Substitutions in a nanobody modelled against RuvC

The starting design was a 123-residue nanobody modelled against an exposed strand and neighboring helix of bacterial RuvC, the crossover junction endodeoxyribonuclease. All structures and binding outcomes here were computed, not measured.

Target sequence: MIVAGIDPGLQNTGLAIVKKMDQSVELVQYHLVKNKQSDSFDARLKTIYDQIFDFFRSFRPDVVALEEVFYAKNAQVALKMGHARGVAILAAANSGIPVVEYSPREIKLSVTGNGNASKYQVQQMILKILGITEIPETFDITDAMAAAYCHSQRAKT

Starting design: QVQLVESGGGLAQAGGSLRLSCAASGRTFIFYNMAWFRQPPGKEREFVAAGLSSGGKKYYADSVKGRFTISRDNAKNTVYLQMNSLKPEDTAVYYCAATLKYPARSESEFAYWGQGTQVTVSS

Folding the sequences together gives this model.
């Protein structure tokens, strides 16, 4: 089973692919979609969509895992995340790939055994689980890995 | 699928420089981990350098650290190997390789290969 994870954001969108085997999970690839604030809003969304769509064409995941959206304290931050998330879901739909959602607690529990783990604790544990020796540039990448891993552990085969 | 074509090889003096280029086909180049390998005369092919598709992470064989630099230009679908402070032992056929797999430092992990370009360094 090949699982994609996405951590959407207008500036940084994390992408990851893991492969679930009988007794293990292997990292296949990760990618960071980077935008500049100086890029127009529509160009940033197009870049996110185009790179996610091409990522799906390259890796052909069976399912996309996303973190459930919680209300953010800042409404403008929440709206910007929602735009990037909508673009990611549209790319999955156009690729014929089902989307599943997990709560932050479910993801943290699956990775660390603690539903209240910090982002740093999740990052350190997912890198160890997947055998990655280099710390990725941003949390967006490890958050995408964690979402994909969560589904790989909770999905019935 | 990706097709790879190396260029920029040739003859250099010890202490000199060369830059190798590897042109890649396809719109999905941005997801490929790219590497350079080399095969010295009478020896097995060995790892030289790798650049991961994301995050800018770069890896070098100990024998080339500080002298060689891998870089990429996603707009041109091209990866480069800048070779400075060349030594006679750098003489080899240099191969560009590509994979979608992570981590990408073992020869067996690379699915796509160029035909190679000869680099000869005279003393």
């Amino acid at each position: 089973m090949i699982v994609a994870g996405i951590d959407p954001g207008l500036q940084n969108t994390g992408l990851a692919i893991v492969k679930k085997m009988d007794q293990s999970v292997e990292l296949v690839q990760y990618h960071l979609v980077k935008n500049k604030q100086s890029d127009s809003f529509d160009a940033r969304l197009k870049t996110i969509y185009d790179q996610i769509f091409d990522f799906f064409r390259s890796f052909r995941p069976d399912v996309v895992a996303l973190e459930e959206v919680f209300y953010a304290k800042n409404a403008q931050v929440a709206l910007k995340m929602g735009h990037a998330r909508g673009v990611a879901i549209l790319a999955a739909a156009n690729s014929g790939i089902p989307v599943v959602e997990y709560s932050p607690r479910e993801i943290k529990l699956s990775v660390t055994g603690n539903g209240n783990a910090s982002k740093y604790q999740v990052q350190q544990m997912i890198l160890k689980i997947l055998g990655i020796t280099e710390i990725p540039e941003t949390f967006d990448i490890t958050d995408a890995m964690a979402a994909a891993y969560c589904h790989s552990q909770r999905a019935k085969t | 699928q990706v097709q790879l074509v190396e260029s920029g090889g040739g003859l250099a003096q010890a202490g000199g420089s060369l830059r190798l280029s590897c042109a890649a086909s396809g719109r999905t180049f941005i997801f490929y981990n790219m590497a350079w390998f080399r095969q010295p005369p009478g020896k097995e092919r060995e790892f030289v350098a790798a650049g991961l598709s994301s995050g800018g992470k770069k890896y070098y064989a100990d024998s080339v650290k500080g002298r060689f630099t891998i870089s990429r230009d996603n707009a041109k679908n091209t990866v480069y190997l800048q070779m400075n402070s060349l030594k006679p032992e750098d003489t080899a056929v240099y191969y560009c390789a590509a994979t979608l797999k992570y981590p990408a430092r073992s020869e067996s992990e690379f699915a796509y290969w160029g035909q190679g370009t000869q680099v000869t360094v005279s003393s």

Numbering is sequential along each chain, not by an antibody scheme, and residues are the binder's unless assigned to the target. CDR1 lay across the helix and strand through R27, I30 and F31. In CDR2, S53 and S54 met the strand and K57 reached a target loop. In CDR3, L100 rested on the helix and Y102 ran alongside the strand.

Round 1. I30D and Y102Q were introduced together. I30 had packed against target H31 and Q51, while Y102 lay on target L27 and Y30 and shared a backbone hydrogen bond with target V28. In this binder, the pair sharply reduced predicted binding, and the starting design remained the working design. No reliable pose emerged. Both substitutions replaced packing surface with smaller polar groups, so either could have been responsible.

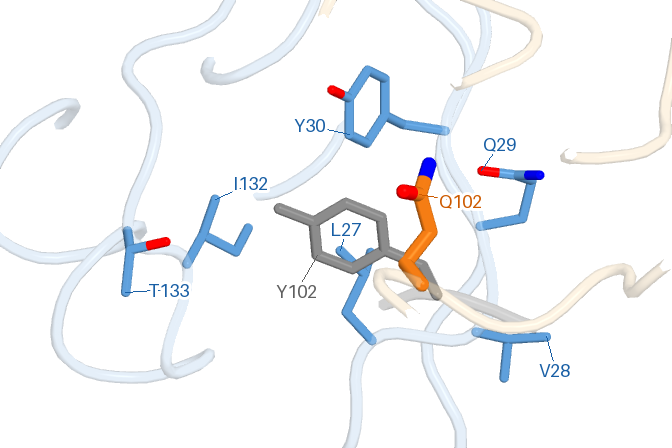
Y102Q overlaid on the earlier pose near target L27–Y30, I132 and T133, with the old side chain gray, the new one orange and target residues blue. The close-ups each come from a single predicted structure, whose polar contacts are dashed; only those that persist from model to model count as bonds in the text.

Round 2. Y102D alone exchanged the ring lying on target L27 and Y30 for a short acid. The predicted interface was worse than that of the working design, and the substitution was dropped. The variant could not be placed with confidence. Aspartate can make the same backbone hydrogen bond, so the cost probably arose from lost ring packing or the added charge.

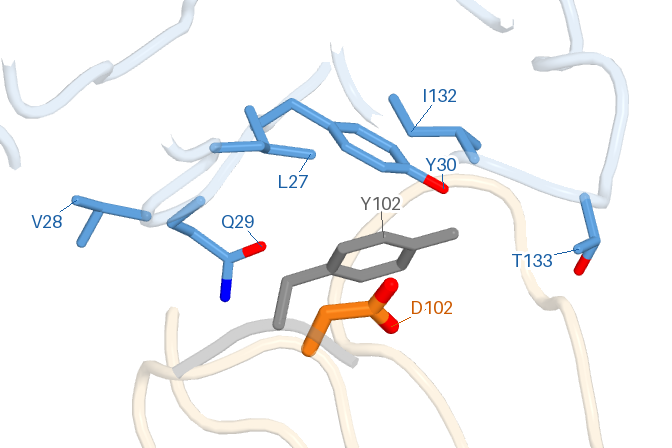
Y102D overlaid on the earlier pose near target L27–Y30, I132 and T133.

Round 3. N33D in CDR1 was combined with L52T in CDR2. N33 had only grazed target Q29, and L52 target Y30. Relative to the working design, the pair seemed to favor complex formation in the model, and both were carried forward. D33 hydrogen-bonded to target Q29, whereas T52 made no lasting contact. L100 also gained packing on target S58, and Y102 on target Q29. A carboxylate is a good acceptor for a glutamine amide, which may explain the gain, although N33D was not tested alone.

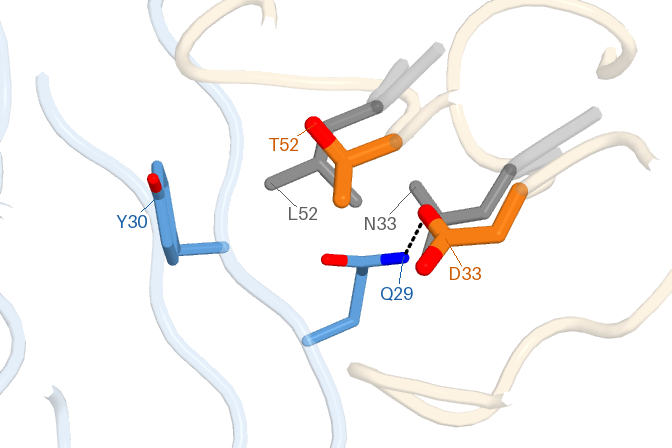
N33D and L52T with target Q29 and Y30.

Round 4. I30H and F31S altered adjacent CDR1 positions. I30 had contacted target H31 and Q51. F31 had packed among target H31, D54, F55 and F59, with a backbone hydrogen bond to target Q29. With these introduced, predicted affinity fell steeply, and neither was kept. The model found no dependable pose. Serine could hardly fill the phenyl ring's place in this largely aromatic patch, though the histidine may also have contributed.

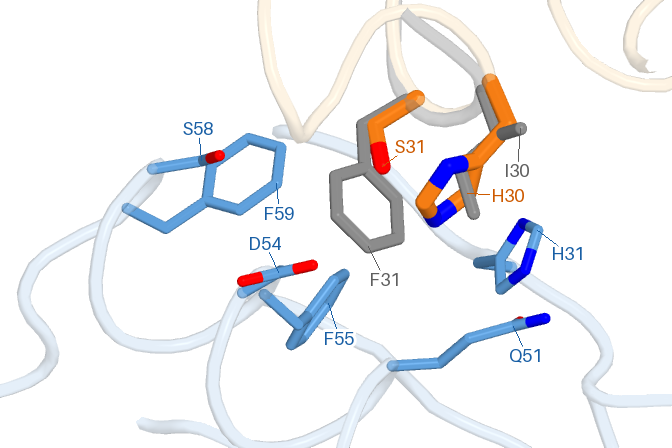
F31S and I30H overlaid on the earlier pose near target H31, Q51, D54, F55, S58 and F59.

Round 5. G55K and K57R changed CDR2, where G55 had brushed target Y30 and K57 had rested against target E134. The pair greatly weakened predicted binding and was discarded. The binding mode became uncertain. K57R preserved the charge, so a long side chain in place of a loop glycine was the more obvious suspect, but the two effects were not separated.

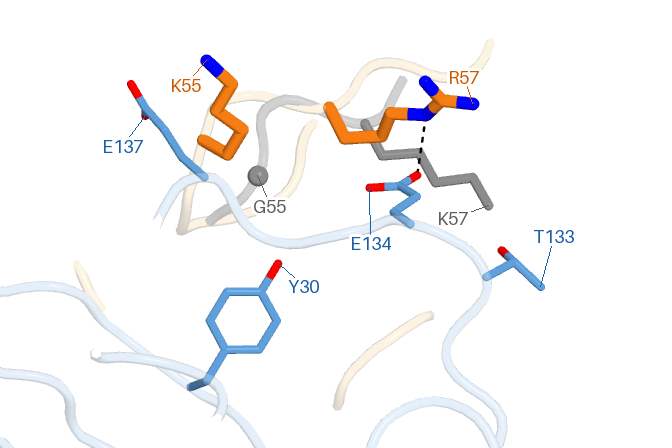
K57R and G55K with target Y30, T133, E134 and E137.

Round 6. D33K and G55R placed positive charges at the hydrogen-bond partner of target Q29 and at the glycine near target Y30. The computed interface was far worse than that of the working design, which stood unchanged. No convincing pose was obtained. Lysine cannot accept a hydrogen bond as aspartate does, and arginine may have strained the CDR2 loop.

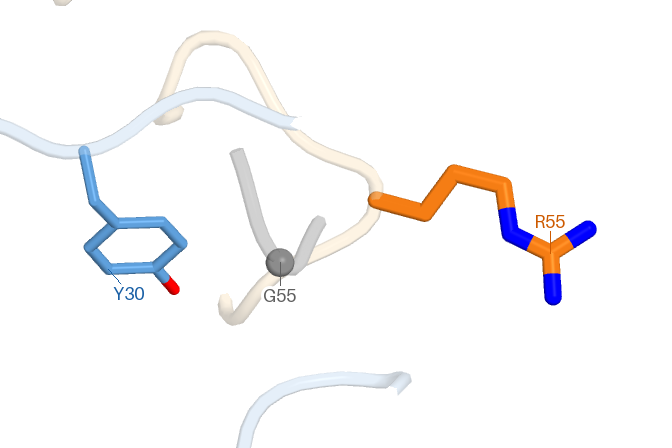
G55R overlaid on the earlier pose near target Y30.

Round 7. Y102G removed the side chain that now covered target L27, Q29 and Y30. In the model, this strongly disfavored complex formation, and tyrosine was retained. The variant had no well-defined placement. As with Y102D, the ring's packing was presumably missed, and glycine may also have loosened the backbone that paired with target V28.

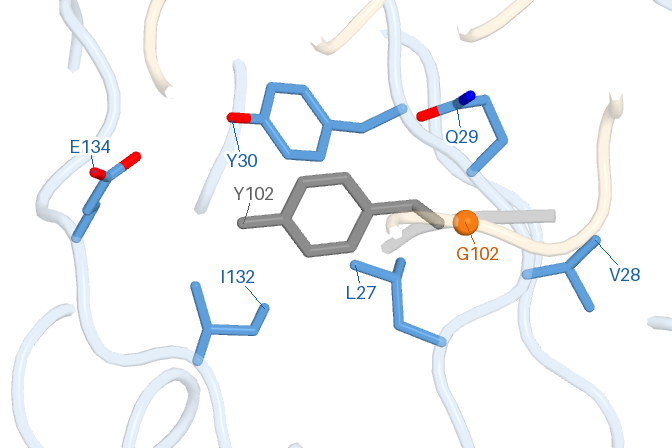
Y102G overlaid on the earlier pose near target L27–Y30, I132 and E134.

Round 8. S54V replaced a CDR2 serine that sat against target Y30. With it introduced, expected affinity dropped sharply, so serine stayed. No trustworthy pose remained. The branched valine may have been too bulky this close to the strand. Loss of the hydroxyl was another possible cause, since S54 had hydrogen-bonded to the backbone of target L32 in the starting design.

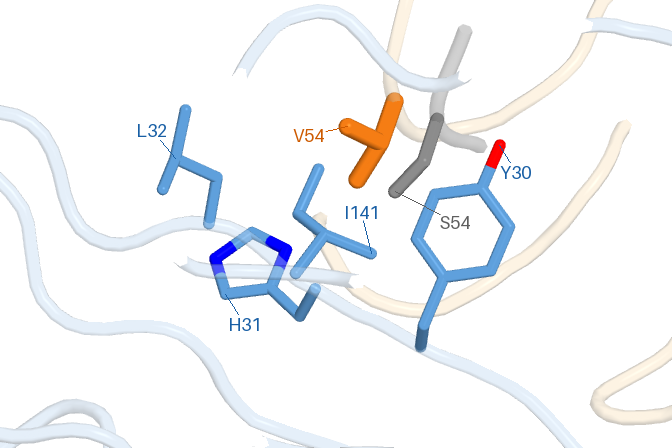
S54V with target Y30, H31, L32 and I141.

Round 9. F31E and D33S changed the ring lodged among target H31, D54, F55 and F59 and the acid bonded to target Q29. Together they greatly reduced predicted binding and were set aside. The complex was not modelled with confidence. Glutamate would bring a charge against two phenylalanines and close to an aspartate, while serine might be too short to reach target Q29.

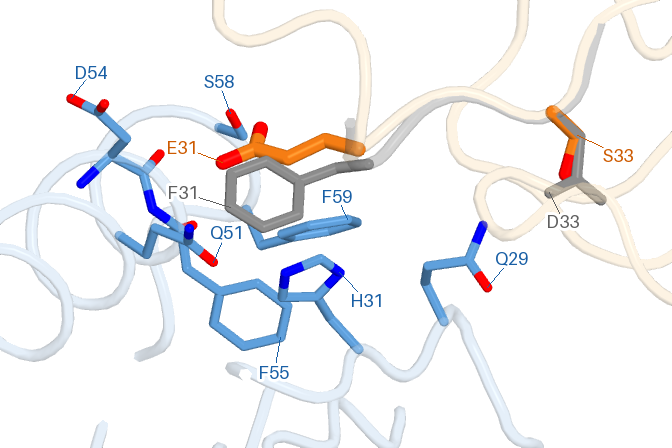
F31E and D33S overlaid on the earlier pose near target Q29, H31, Q51, D54, F55, S58 and F59.

Round 10. K58T in CDR2 and T99S in CDR3 altered two residues with no persistent target contact. The predicted interface was better than that of the working design, and both were adopted. Neither new residue engaged the target consistently, so direct contacts did not explain the gain. An effect on loop shape was possible.

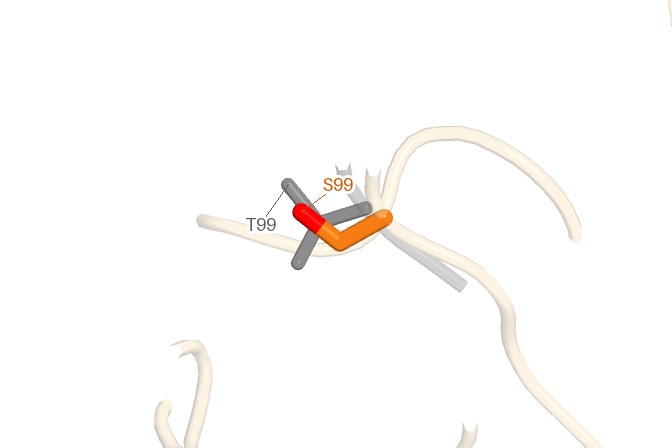
T99S, with no target residue near enough to be drawn.

Round 11. G55R was paired with L100M. G55 had lain at the edge of target Y30, while L100 packed on target S58 and F59 and made a backbone hydrogen bond to target Q29. Relative to the working design, the pair appeared to disfavor the modelled complex strongly and was not kept. R55 only skimmed target E137. M100 preserved the packing but lost the backbone bond, and Y59 gained a hydrogen bond to target E134. The lost bond may have mattered, as may the replacement of G55, a feature shared with rounds 5 and 6.

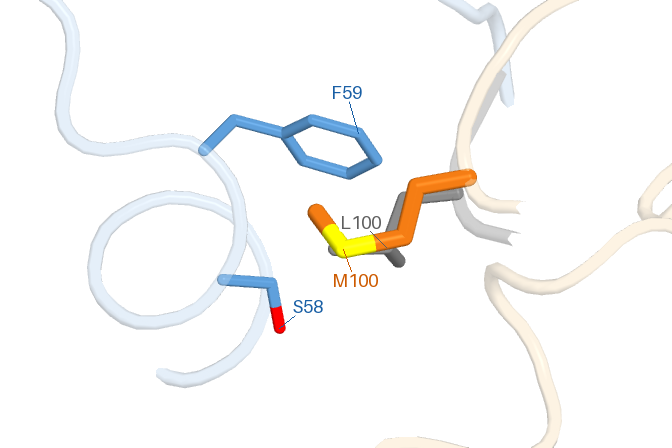
L100M with target S58 and F59.

Round 12. K57Y and Y102L replaced the lysine against target E134 and the tyrosine on the target strand. With both introduced, predicted affinity fell markedly, and the working design was unchanged. The pose could not be established. Leucine may have been a poor stand-in for a flat ring, but K57Y also removed a positive charge beside a target acid.

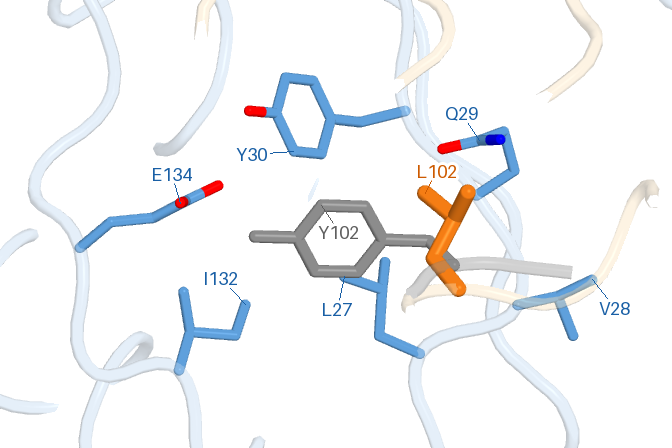
Y102L overlaid on the earlier pose near target L27–Y30, I132 and E134.

Round 13. L100E and Y102G changed the CDR3 residues resting on target S58 and F59 and on target L27, Q29 and Y30, respectively. In this binder, they severely reduced predicted binding and were rejected. No credible pose was found. Y102G had been very costly alone, so any further penalty from a charge beside target F59 could not be judged.

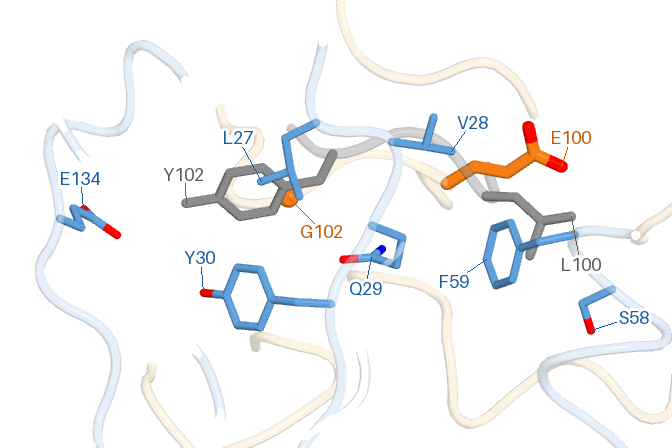
Y102G and L100E with target L27–Y30, S58, F59 and E134.

Round 14. P103G replaced the CDR3 proline next to Y102, a residue with no regular target contact. The computed interface was far better than that of the working design, and the substitution was carried forward. G103 made no regular contact either, and a salt bridge between K101 and target E26 was lost. In the new model, Y102 also packed against and hydrogen-bonded to target E134. Removing proline's backbone constraint may have let the loop seat its tyrosine better.

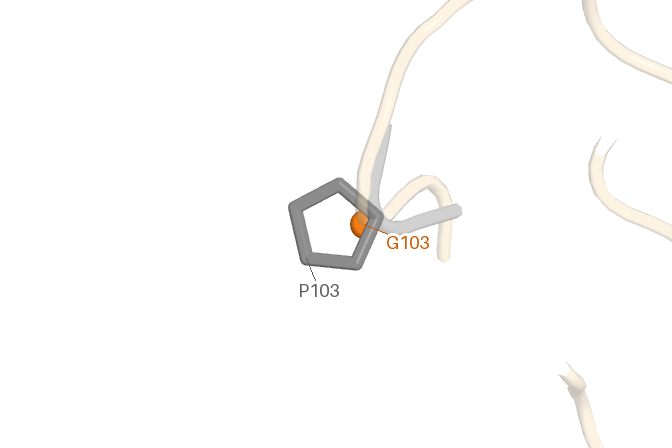
P103G, with no target residue near enough to be drawn.

Round 15. D33S and Y102G changed the acid bonded to target Q29 and the tyrosine now spanning the target strand and E134. The pair was predicted to disfavor complex formation heavily, and neither was retained. The binder's placement was again unreliable. Loss of the tyrosine could have accounted for this by itself, leaving the effect of D33S unresolved.

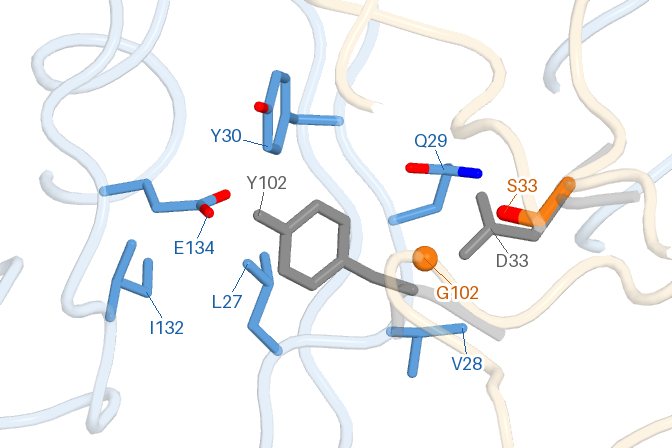
Y102G and D33S with target L27–Y30, I132 and E134.

The best design overall came from round 14 and carried N33D, L52T, K58T, T99S and P103G. Its interface was confidently modelled, and its predicted binding was far better than that of the starting design.

Final design: QVQLVESGGGLAQAGGSLRLSCAASGRTFIFYDMAWFRQPPGKEREFVAAGTSSGGKTYYADSVKGRFTISRDNAKNTVYLQMNSLKPEDTAVYYCAASLKYGARSESEFAYWGQGTQVTVSS

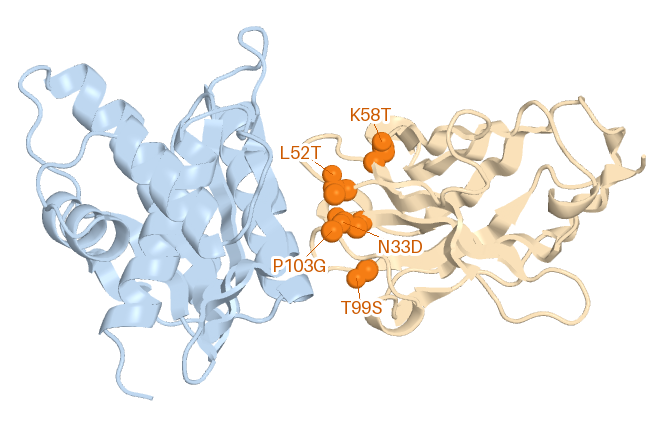
The final complex, with the target pale blue, the binder pale orange and side chains that differ from the start as orange spheres.

Against this target, the predictions favored a binder that covered the strand at target L27–H31 and the adjacent helix face. The clearest preferences were for tyrosine at binder position 102, pairing its backbone with target V28 and reaching target E134, and for the small, polar serine at 54. On less direct evidence, they favored an aromatic F31 against target F55 and F59, flanked by the aliphatic I30 and L100. Target Q29 served as a hydrogen-bonding hub for D33, S53 and the backbones of F31 and L100. At the margins, K57 hydrogen-bonded to target T133, and R27, never varied, formed a salt bridge with target D54 despite lying near target R57.

Away from direct contact, the predictions favored glycine over proline at 103, even at the cost of a salt bridge. They argued against aspartate or glycine at 102 and valine at 54. Small or acidic residues at 31 and long basic residues at 55 also looked best avoided, although these were tested only alongside other substitutions.